# Nanobody swaps against a Pseudomonadota DUF1652 domain-containing protein

The target, a DUF1652 domain-containing protein from a Pseudomonadota bacterium: MSQDAHVVRKEMGYTHKEFIRLLPRAVDGADMAVTGNRFEVADGERSLCIELGEEGERRIASFRLPMTPVSLTFTGYDKAGIEAVLDRFWRTYQKGGG

The starting nanobody, numbered sequentially along its chain: QVQLVESGGGLVQAGGSLRLSCAASGSISDFFLMGWYRQAPGKQREVVATSYSDAGTKYADSVKGRFTISRDNDKNTVDLQMNNLKPEDTADYYCRALSVDDSGPVGDYWGQGTQVTVSS

This is the structural model for those sequences.
């Protein structure tokens, strides 16, 4: 049985360490299952999978900035639910910019 | 490489209190998450309380106001103070410690459990 999933991808200006440190705030302290660079948050019938891609960097003039690809996969969420999670998520990561 | 040892379980009357303690031993001392989980007979395991190292705590709705999780990073322990216990709190209680390294493998460790039985 396949389920429709909604995927949001963003390259974020954080190292893996910085991203992970803030992640509990981004998910409102929810319990997580972790496998490698994949973080899974279940919410009843809904689930959010957060996957970190390879950590890299972006060069702007003489500065090097961290860059991590991040994929958010929402399963079982409606549009309003996705928007609510993303609002909290991006507010949490505004301070690091990127 | 990490062992979790729970203690403090037992038999207690409804309305009573117990304090569960969990000590982590081994070479890892900077856990991302430590928490308490429980499983009643015939039910799925559920989260009771979590404590993230750089974030606050979170409690299951059924235990809010009655249970308090506390963490001692120097001793690498996590305790669960359980007050005003009810028969529905009867379960095996498990300690969990999760280590997430920015450059290494994830370590997800579970204790063997401690039984809590609350009699009416």
């Amino acid at each position: 049985m396949s389920q429709d999933a909604h995927v949001v991808r963003k390259e974020m200006g954080y190292t893996h360490k910085e991203f992970i440190r803030l992640l509990p705030r981004a998910v409102d302290g929810a319990d997580m299952a972790v496998t490698g660079n994949r973080f899974e948050v279940a919410d009843g019938e809904r689930s959010l999978c957060i996957e970190l891609g390879e950590e890299g960097e972006r060069r702007i003039a003489s500065f090097r900035l961290p860059m991590t690809p991040v994929s958010l996969t929402f399963t079982g969420y409606d549009k309003a639910g996705i928007e609510a999670v993303l609002d909290r998520f991006w507010r949490t990561y505004q301070k690091g910019g990127g | 490489q990490v062992q979790l040892v729970e203690s403090g379980g037992g038999l207690v009357q409804a309305g009573g209190s117990l304090r569960l303690s969990c000590a982590a031993s081994g070479s890892i001392s900077d856990f991302f998450l430590m928490g308490w989980y429980r499983q009643a007979p015939g039910k799925q395991r559920e989260v009771v309380a979590t404590s993230y190292s750089d974030a606050g705590t979170k409690y299951a709705d059924s235990v809010k106001g009655r249970f308090t999780i506390s963490r001692d990073n120097d001793k690498n322990t996590v305790d669960l103070q359980m007050n005003n216990l009810k028969p529905e709190d009867t379960a095996d209680y498990y300690c969990r410690a999760l280590s997430v390294d920015d450059s290494g493998p994830v370590g997800d460790y579970w204790g063997q459990g401690t039984q809590v039985t609350v009699s009416s």

All structures and binding effects here are computer predictions, not measurements.

## CDR2 and the target's loop around Asp31

What happens when the binder's threonine 50 goes to lysine and arginine 96 to methionine?

The mutant is predicted to bind far more weakly than the starting design, which remains the current lead. Arg96, in CDR3, forms a salt bridge with target Asp31 and a hydrogen bond to the backbone of target Met32, and methionine can replace neither. Thr50 only grazes the same loop, where a long lysine may crowd the interface. The model cannot place the mutant reliably, and either swap could be responsible.

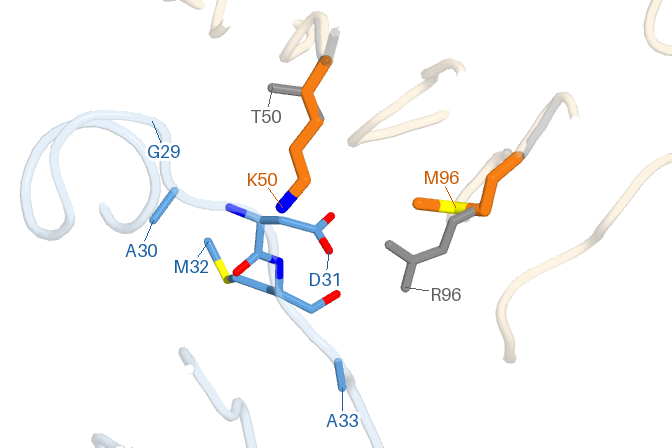
Threonine 50 to lysine and arginine 96 to methionine, overlaid on the earlier pose, with old side chains gray, new ones orange and target residues Gly29 to Ala33 blue. Throughout, dashed lines are the polar contacts of just the one model drawn; the text counts only contacts that most of the models share.

How does tyrosine 52 to phenylalanine fare?

Predicted binding is about the same, and the swap is not kept. The CDR2 ring still lies against target Pro24 and Gly29, but loses its contact with target Met32 and, lacking a hydroxyl, its hydrogen bond to the target's Ala30 backbone. The pose shifts, and binder Asp54 gains a salt bridge with target Arg25, which may compensate.

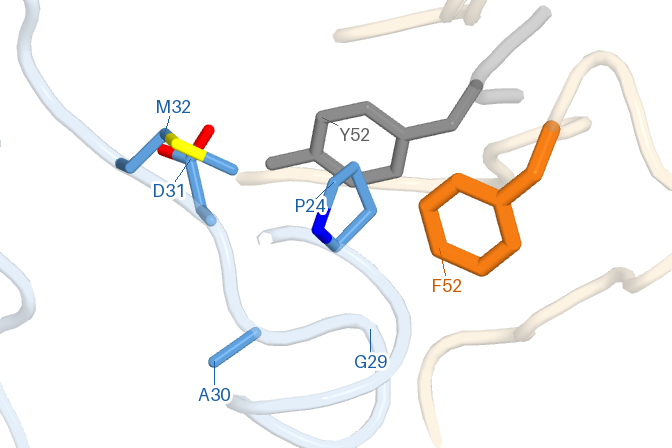
Tyrosine 52 to phenylalanine, with target Pro24, Gly29, Ala30 and Met32.

What about aspartate 54 to glutamate with alanine 55 to leucine?

The calculation favors this mutant, and it becomes the current lead. Asp54 had rested against target Arg21, and Ala55 had brushed target Pro24 and Arg25, yet neither new CDR2 side chain holds a steady contact. The benefit may come from a shift in pose: binder Asp30 now pairs with target Arg21, Phe32 also touches that arginine, and Leu33 meets target Pro24. In exchange, Phe32 and Tyr52 let go of target Met32, and Tyr52 loses its hydrogen bond.

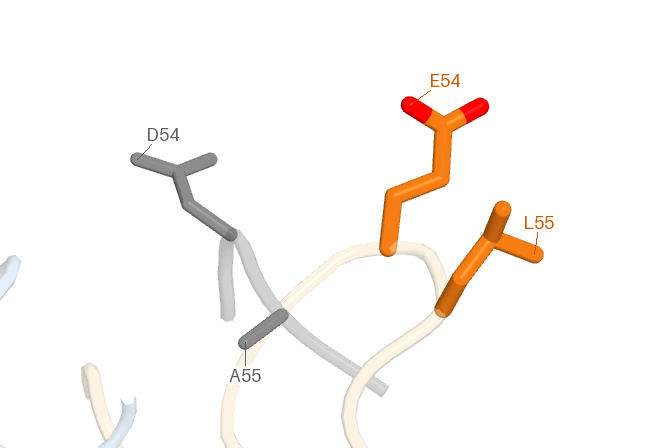
Aspartate 54 to glutamate and alanine 55 to leucine, with the old binder overlaid on the new pose and no target residue near enough to draw.

## CDR3 and the target's helix

What follows from aspartate 101 to arginine with aspartate 102 to leucine?

The result is a large predicted loss, with no dependable pose. In the current lead, Asp102 forms a salt bridge with target Lys17, and Asp101 lies just within reach of it. Removing both negative charges and adding a positive one probably suits this basic patch poorly.

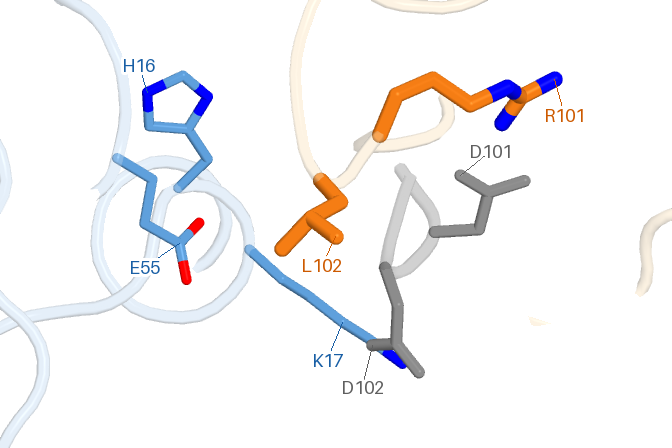
Aspartate 101 to arginine and aspartate 102 to leucine, overlaid on the earlier pose, with target His16, Lys17 and Glu55.

How does the model rate arginine 96 to lysine with valine 100 to threonine?

This mutant is much less likely to bind, by the model, which finds no convincing placement. Lysine keeps the charge but lacks arginine's broad guanidinium group, so it may not hold target Asp31 and the Met32 backbone together. Threonine adds a hydroxyl where Val100 nestles against target Ile20 and the stems of Lys17 and Arg21. Both swaps look conservative, and their effects cannot be separated.

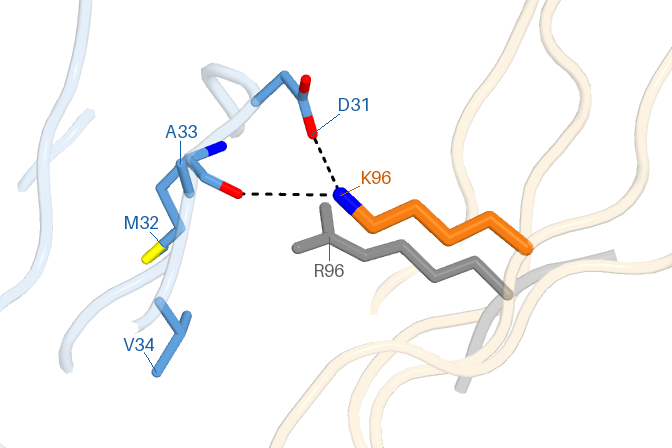
Arginine 96 to lysine, with target Asp31 to Val34.

What if aspartate 30 and valine 100 both go to glutamate?

The calculation strongly disfavors the pair and leaves the pose uncertain. The longer side chain at CDR1 position 30 could disturb the salt bridge with target Arg21. Glu100 might seem a good match for target Lys17 and Arg21, but it brings a charge to a spot that also adjoins the nonpolar Ile20.

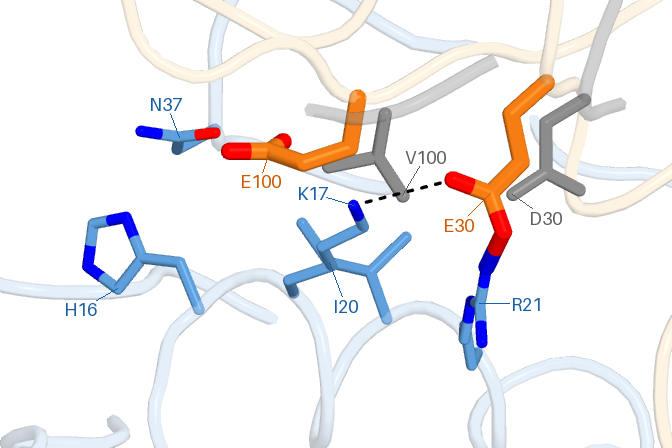
Aspartate 30 to glutamate and valine 100 to glutamate, with target Lys17, Ile20 and Arg21.

What comes of aspartate 101 to glutamate with valine 106 to asparagine?

These swaps are expected to reduce affinity sharply. Val106 covers a hydrophobic patch formed by target Ile20, Val34 and Phe39. Asn106 instead makes hydrogen bonds to target Asn37 and the Gly36 backbone, while Glu101 finds no steady partner. Binder Glu54 gains contacts, but Leu33 and Tyr52 lose some. The new polar bonds apparently do not make up for the lost nonpolar contact, though Glu101 may share the blame.

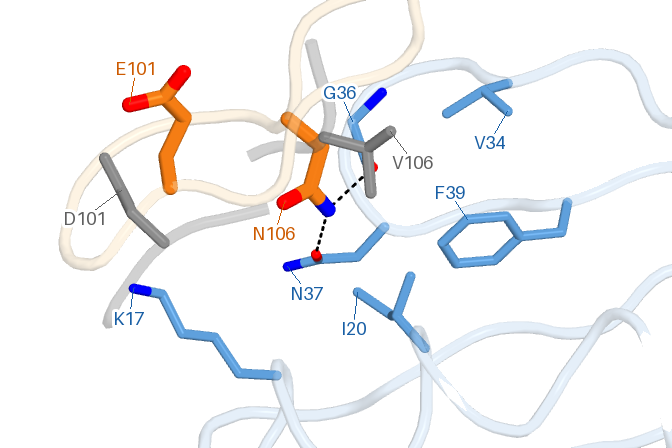
Aspartate 101 to glutamate and valine 106 to asparagine, with target Ile20, Val34, Gly36, Asn37 and Phe39.

## Aromatic rings and charged contacts

What is the effect of phenylalanine 32 to tyrosine with tyrosine 52 to glutamate?

Binding is predicted to be far weaker, and no pose emerges clearly. The binder's two rings flank target Pro24, with Phe32 also meeting Ile20 and Arg21, and Tyr52 meeting Arg25 and Gly29. Glutamate removes one flat surface and brings a negative charge near target Asp28, while the added hydroxyl at position 32 may not fit.

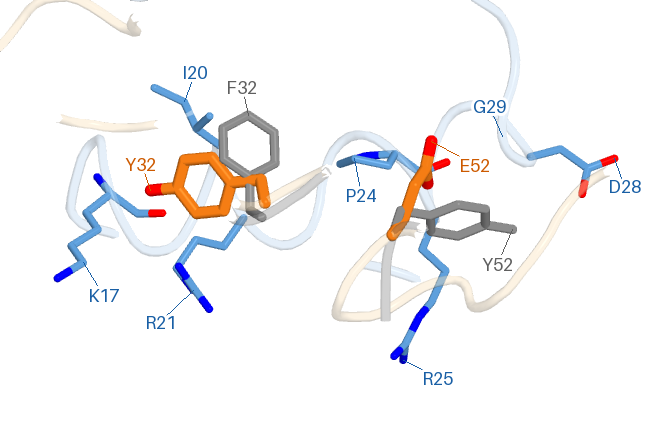
Phenylalanine 32 to tyrosine and tyrosine 52 to glutamate, overlaid on the earlier pose, with target Ile20, Arg21, Pro24, Arg25 and Asp28.

How do lysine 58 to asparagine and aspartate 102 to glutamine turn out?

They bring a large predicted loss, and the model cannot settle on a pose. Lys58, in CDR2, donates a hydrogen bond to the target's Asp28 backbone and lies against Gly29, which a shorter asparagine may not reach. Glutamine cannot preserve Asp102's salt bridge with target Lys17. Polar groups alone seem inadequate in at least one of these places.

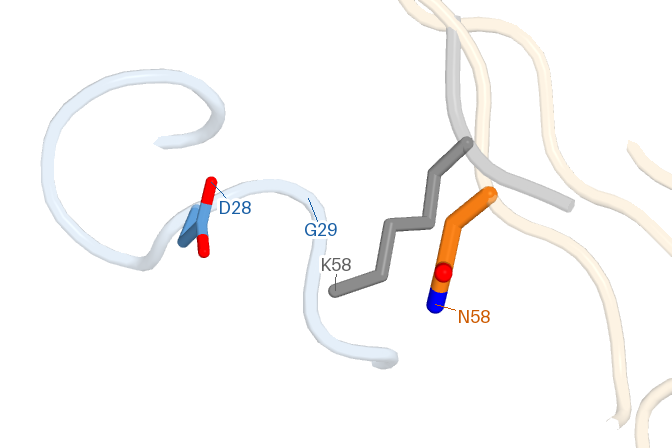
Lysine 58 to asparagine, with target Asp28 and Gly29.

Where do phenylalanine 32 to tyrosine and arginine 96 to glycine leave the design?

By the model, it is far less likely to bind and has no reliable placement. Glycine removes the whole side chain that holds target Asp31 and the Met32 backbone. That could suffice to explain the result, so the cost of a hydroxyl beside target Ile20 and Pro24 stays unknown.

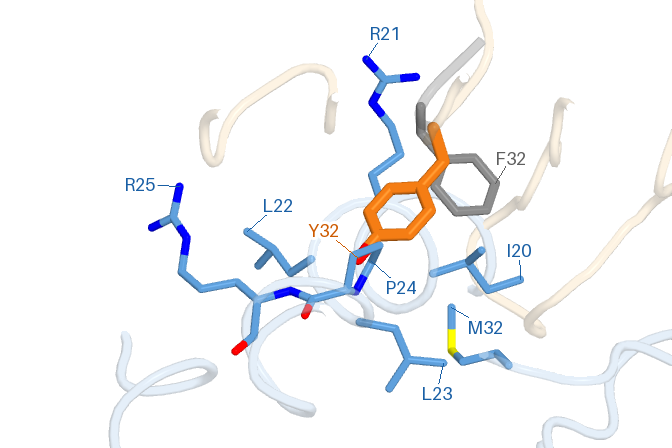
Phenylalanine 32 to tyrosine, overlaid on the earlier pose, with target Ile20, Arg21, Pro24 and Met32.

What happens with tyrosine 52 to leucine and aspartate 101 to tryptophan?

The mutant is strongly disfavored by the calculation, and its pose is unresolved. Leucine is hydrophobic but offers no flat face to target Pro24 and Gly29. Tryptophan replaces a small acid near target Lys17 with a bulky ring. Either change of shape could be the problem.

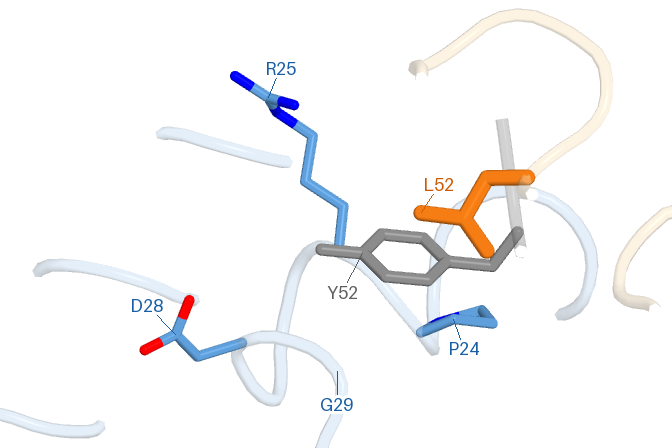
Tyrosine 52 to leucine, with target Pro24, Arg25, Asp28 and Gly29.

## Around the target's Lys17 and Arg21

What does phenylalanine 31 to isoleucine do?

It is expected to enhance affinity, and the mutant becomes the current lead. Binder Phe31 has no steady target contact, and Ile31 only skims target Arg21, so direct contact explains little. Its neighbor Asp30, however, switches its salt bridge from target Arg21 to Lys17. The swap may act by adjusting how CDR1 sits.

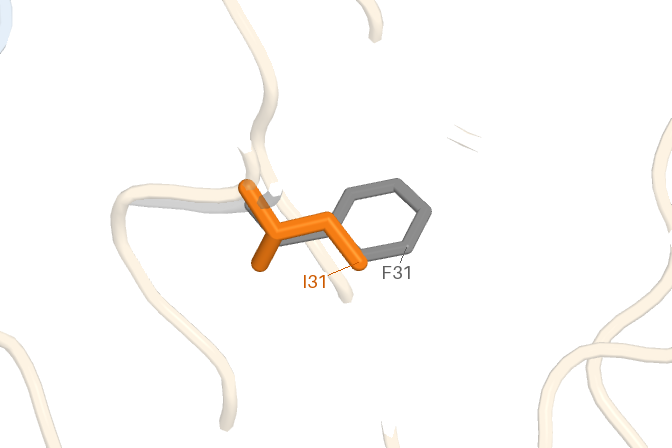
Phenylalanine 31 to isoleucine, with no target residue near enough to draw.

How about valine 100 to leucine?

This mutant is predicted to bind more weakly and is set aside. Leucine keeps valine's contacts with target Lys17 and Ile20 and adds Arg21, while binder Asp30 regains its salt bridge with that arginine. The added contacts do not explain a loss, though the compact valine may simply fit the helix better.

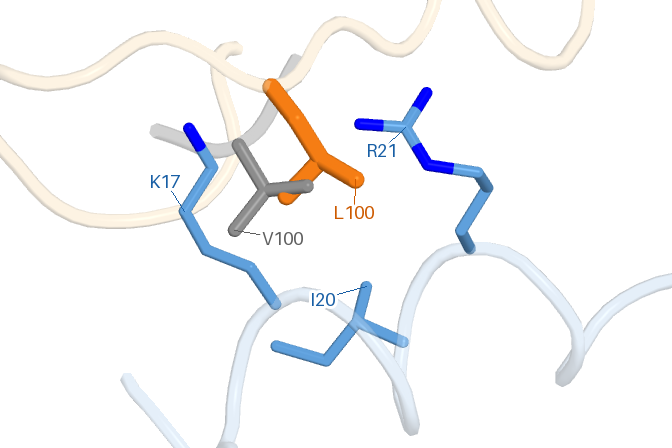
Valine 100 to leucine, with target Lys17, Ile20 and Arg21.

## CDR2 and the far side of CDR3

What results from tyrosine 52 to phenylalanine with proline 105 to valine?

The pair gives a predicted loss and is not kept. Phe52 retains target Pro24 and Gly29 but gives up Arg25. Whereas Pro105 rests against target Gly36, Val105 moves onto target Ile20, Val34 and Phe39, and binder Val106 loses Ile20 and Val34. The new valine seems to displace its neighbor. Binder Lys58 also loses its hydrogen bond to the target's Asp28 backbone.

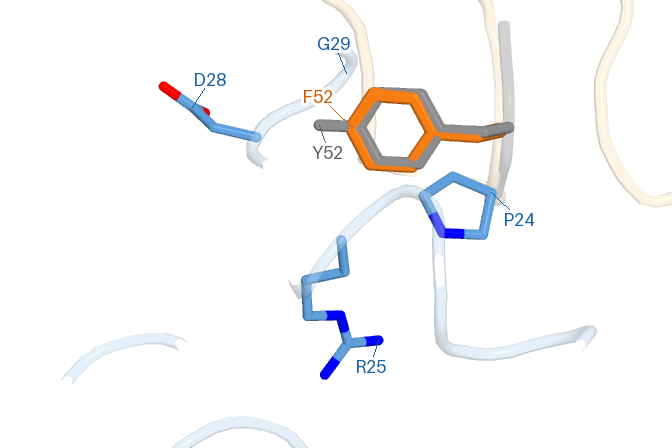
Tyrosine 52 to phenylalanine, with target Pro24, Arg25, Asp28 and Gly29.

What follows from serine 53 to proline with aspartate 101 to isoleucine?

The model predicts much weaker binding. Ser53 and Asp101 only graze target Arg25 and Lys17, respectively, and neither replacement makes a steady contact. Binder Phe32, Leu33 and Tyr52 each lose a contact with the target's helix. Proline may distort CDR2, or Asp101 may help shape CDR3.

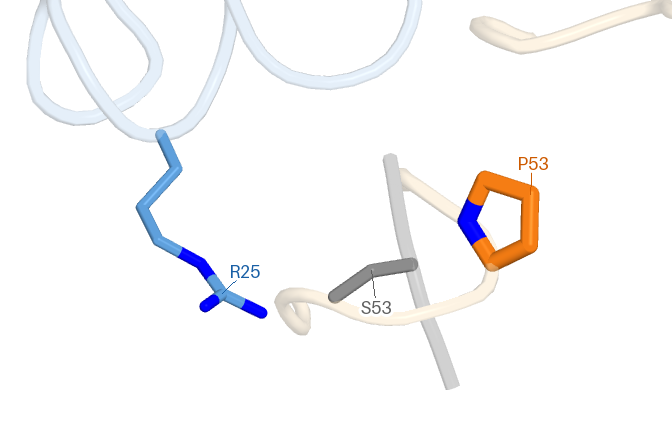
Serine 53 to proline, with target Arg25.

What results from tyrosine 52 to phenylalanine with proline 105 to threonine?

This pair gives a predicted gain and becomes the current lead. Phe52 again keeps target Pro24 and Gly29, while Thr105 leaves target Gly36 and takes no steady partner. Binder Glu54 gains a salt bridge with target Arg21, a contact with Leu22 and a backbone hydrogen bond to Arg25, although binder Leu33 and Lys58 each lose a contact. Only position 105 distinguishes this mutant from the Phe52 and Val105 one, so threonine is favored over valine, perhaps because it leaves the hydrophobic patch to Val106.

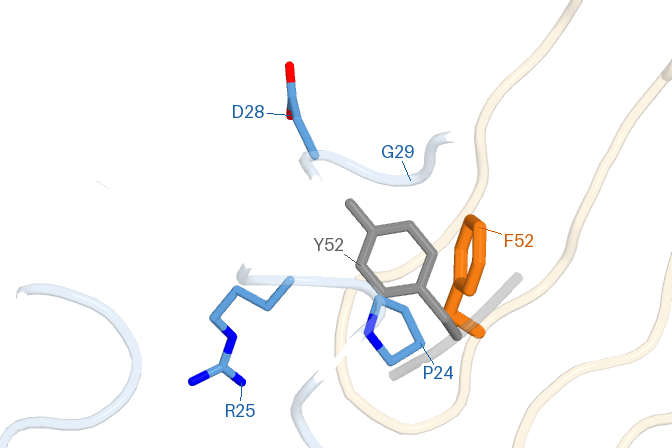
Tyrosine 52 to phenylalanine, with target Pro24, Arg25, Asp28 and Gly29.

## What the target wants from a binder

The best design carries Ile31, Phe52, Glu54, Leu55 and Thr105, and is predicted to bind far more tightly than the start: QVQLVESGGGLVQAGGSLRLSCAASGSISDIFLMGWYRQAPGKQREVVATSFSELGTKYADSVKGRFTISRDNDKNTVDLQMNNLKPEDTADYYCRALSVDDSGTVGDYWGQGTQVTVSS

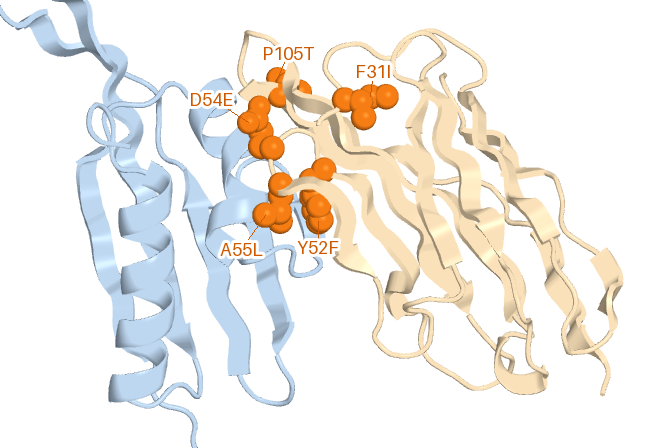
The final complex, with the target pale blue, the binder pale orange and the changed side chains as orange spheres.

The predictions favor acidic side chains facing the target's basic helix: binder Asp30 and Asp102 at Lys17, and Glu54 at Arg21 and Arg25. The target's acidic loop takes the opposite charge, with binder Lys58 at Asp28 and Arg96 at Asp31, where framework Tyr37 adds a hydrogen bond.

Nonpolar contacts complete the modelled interface. The favored design has aromatic rings at binder positions 32 and 52 around target Pro24, a compact valine at 100 against Ile20, and Val106 over Ile20, Val34 and Phe39.

The predictions argue against replacing Arg96, Asp101 or Asp102, removing the ring at 52, or making 100 or 106 polar, though all these warnings come from paired swaps. Single differences disfavor leucine at 100 and, relative to threonine, valine at 105. Positions that hardly touch the target also deserve attention, since every predicted gain involves one.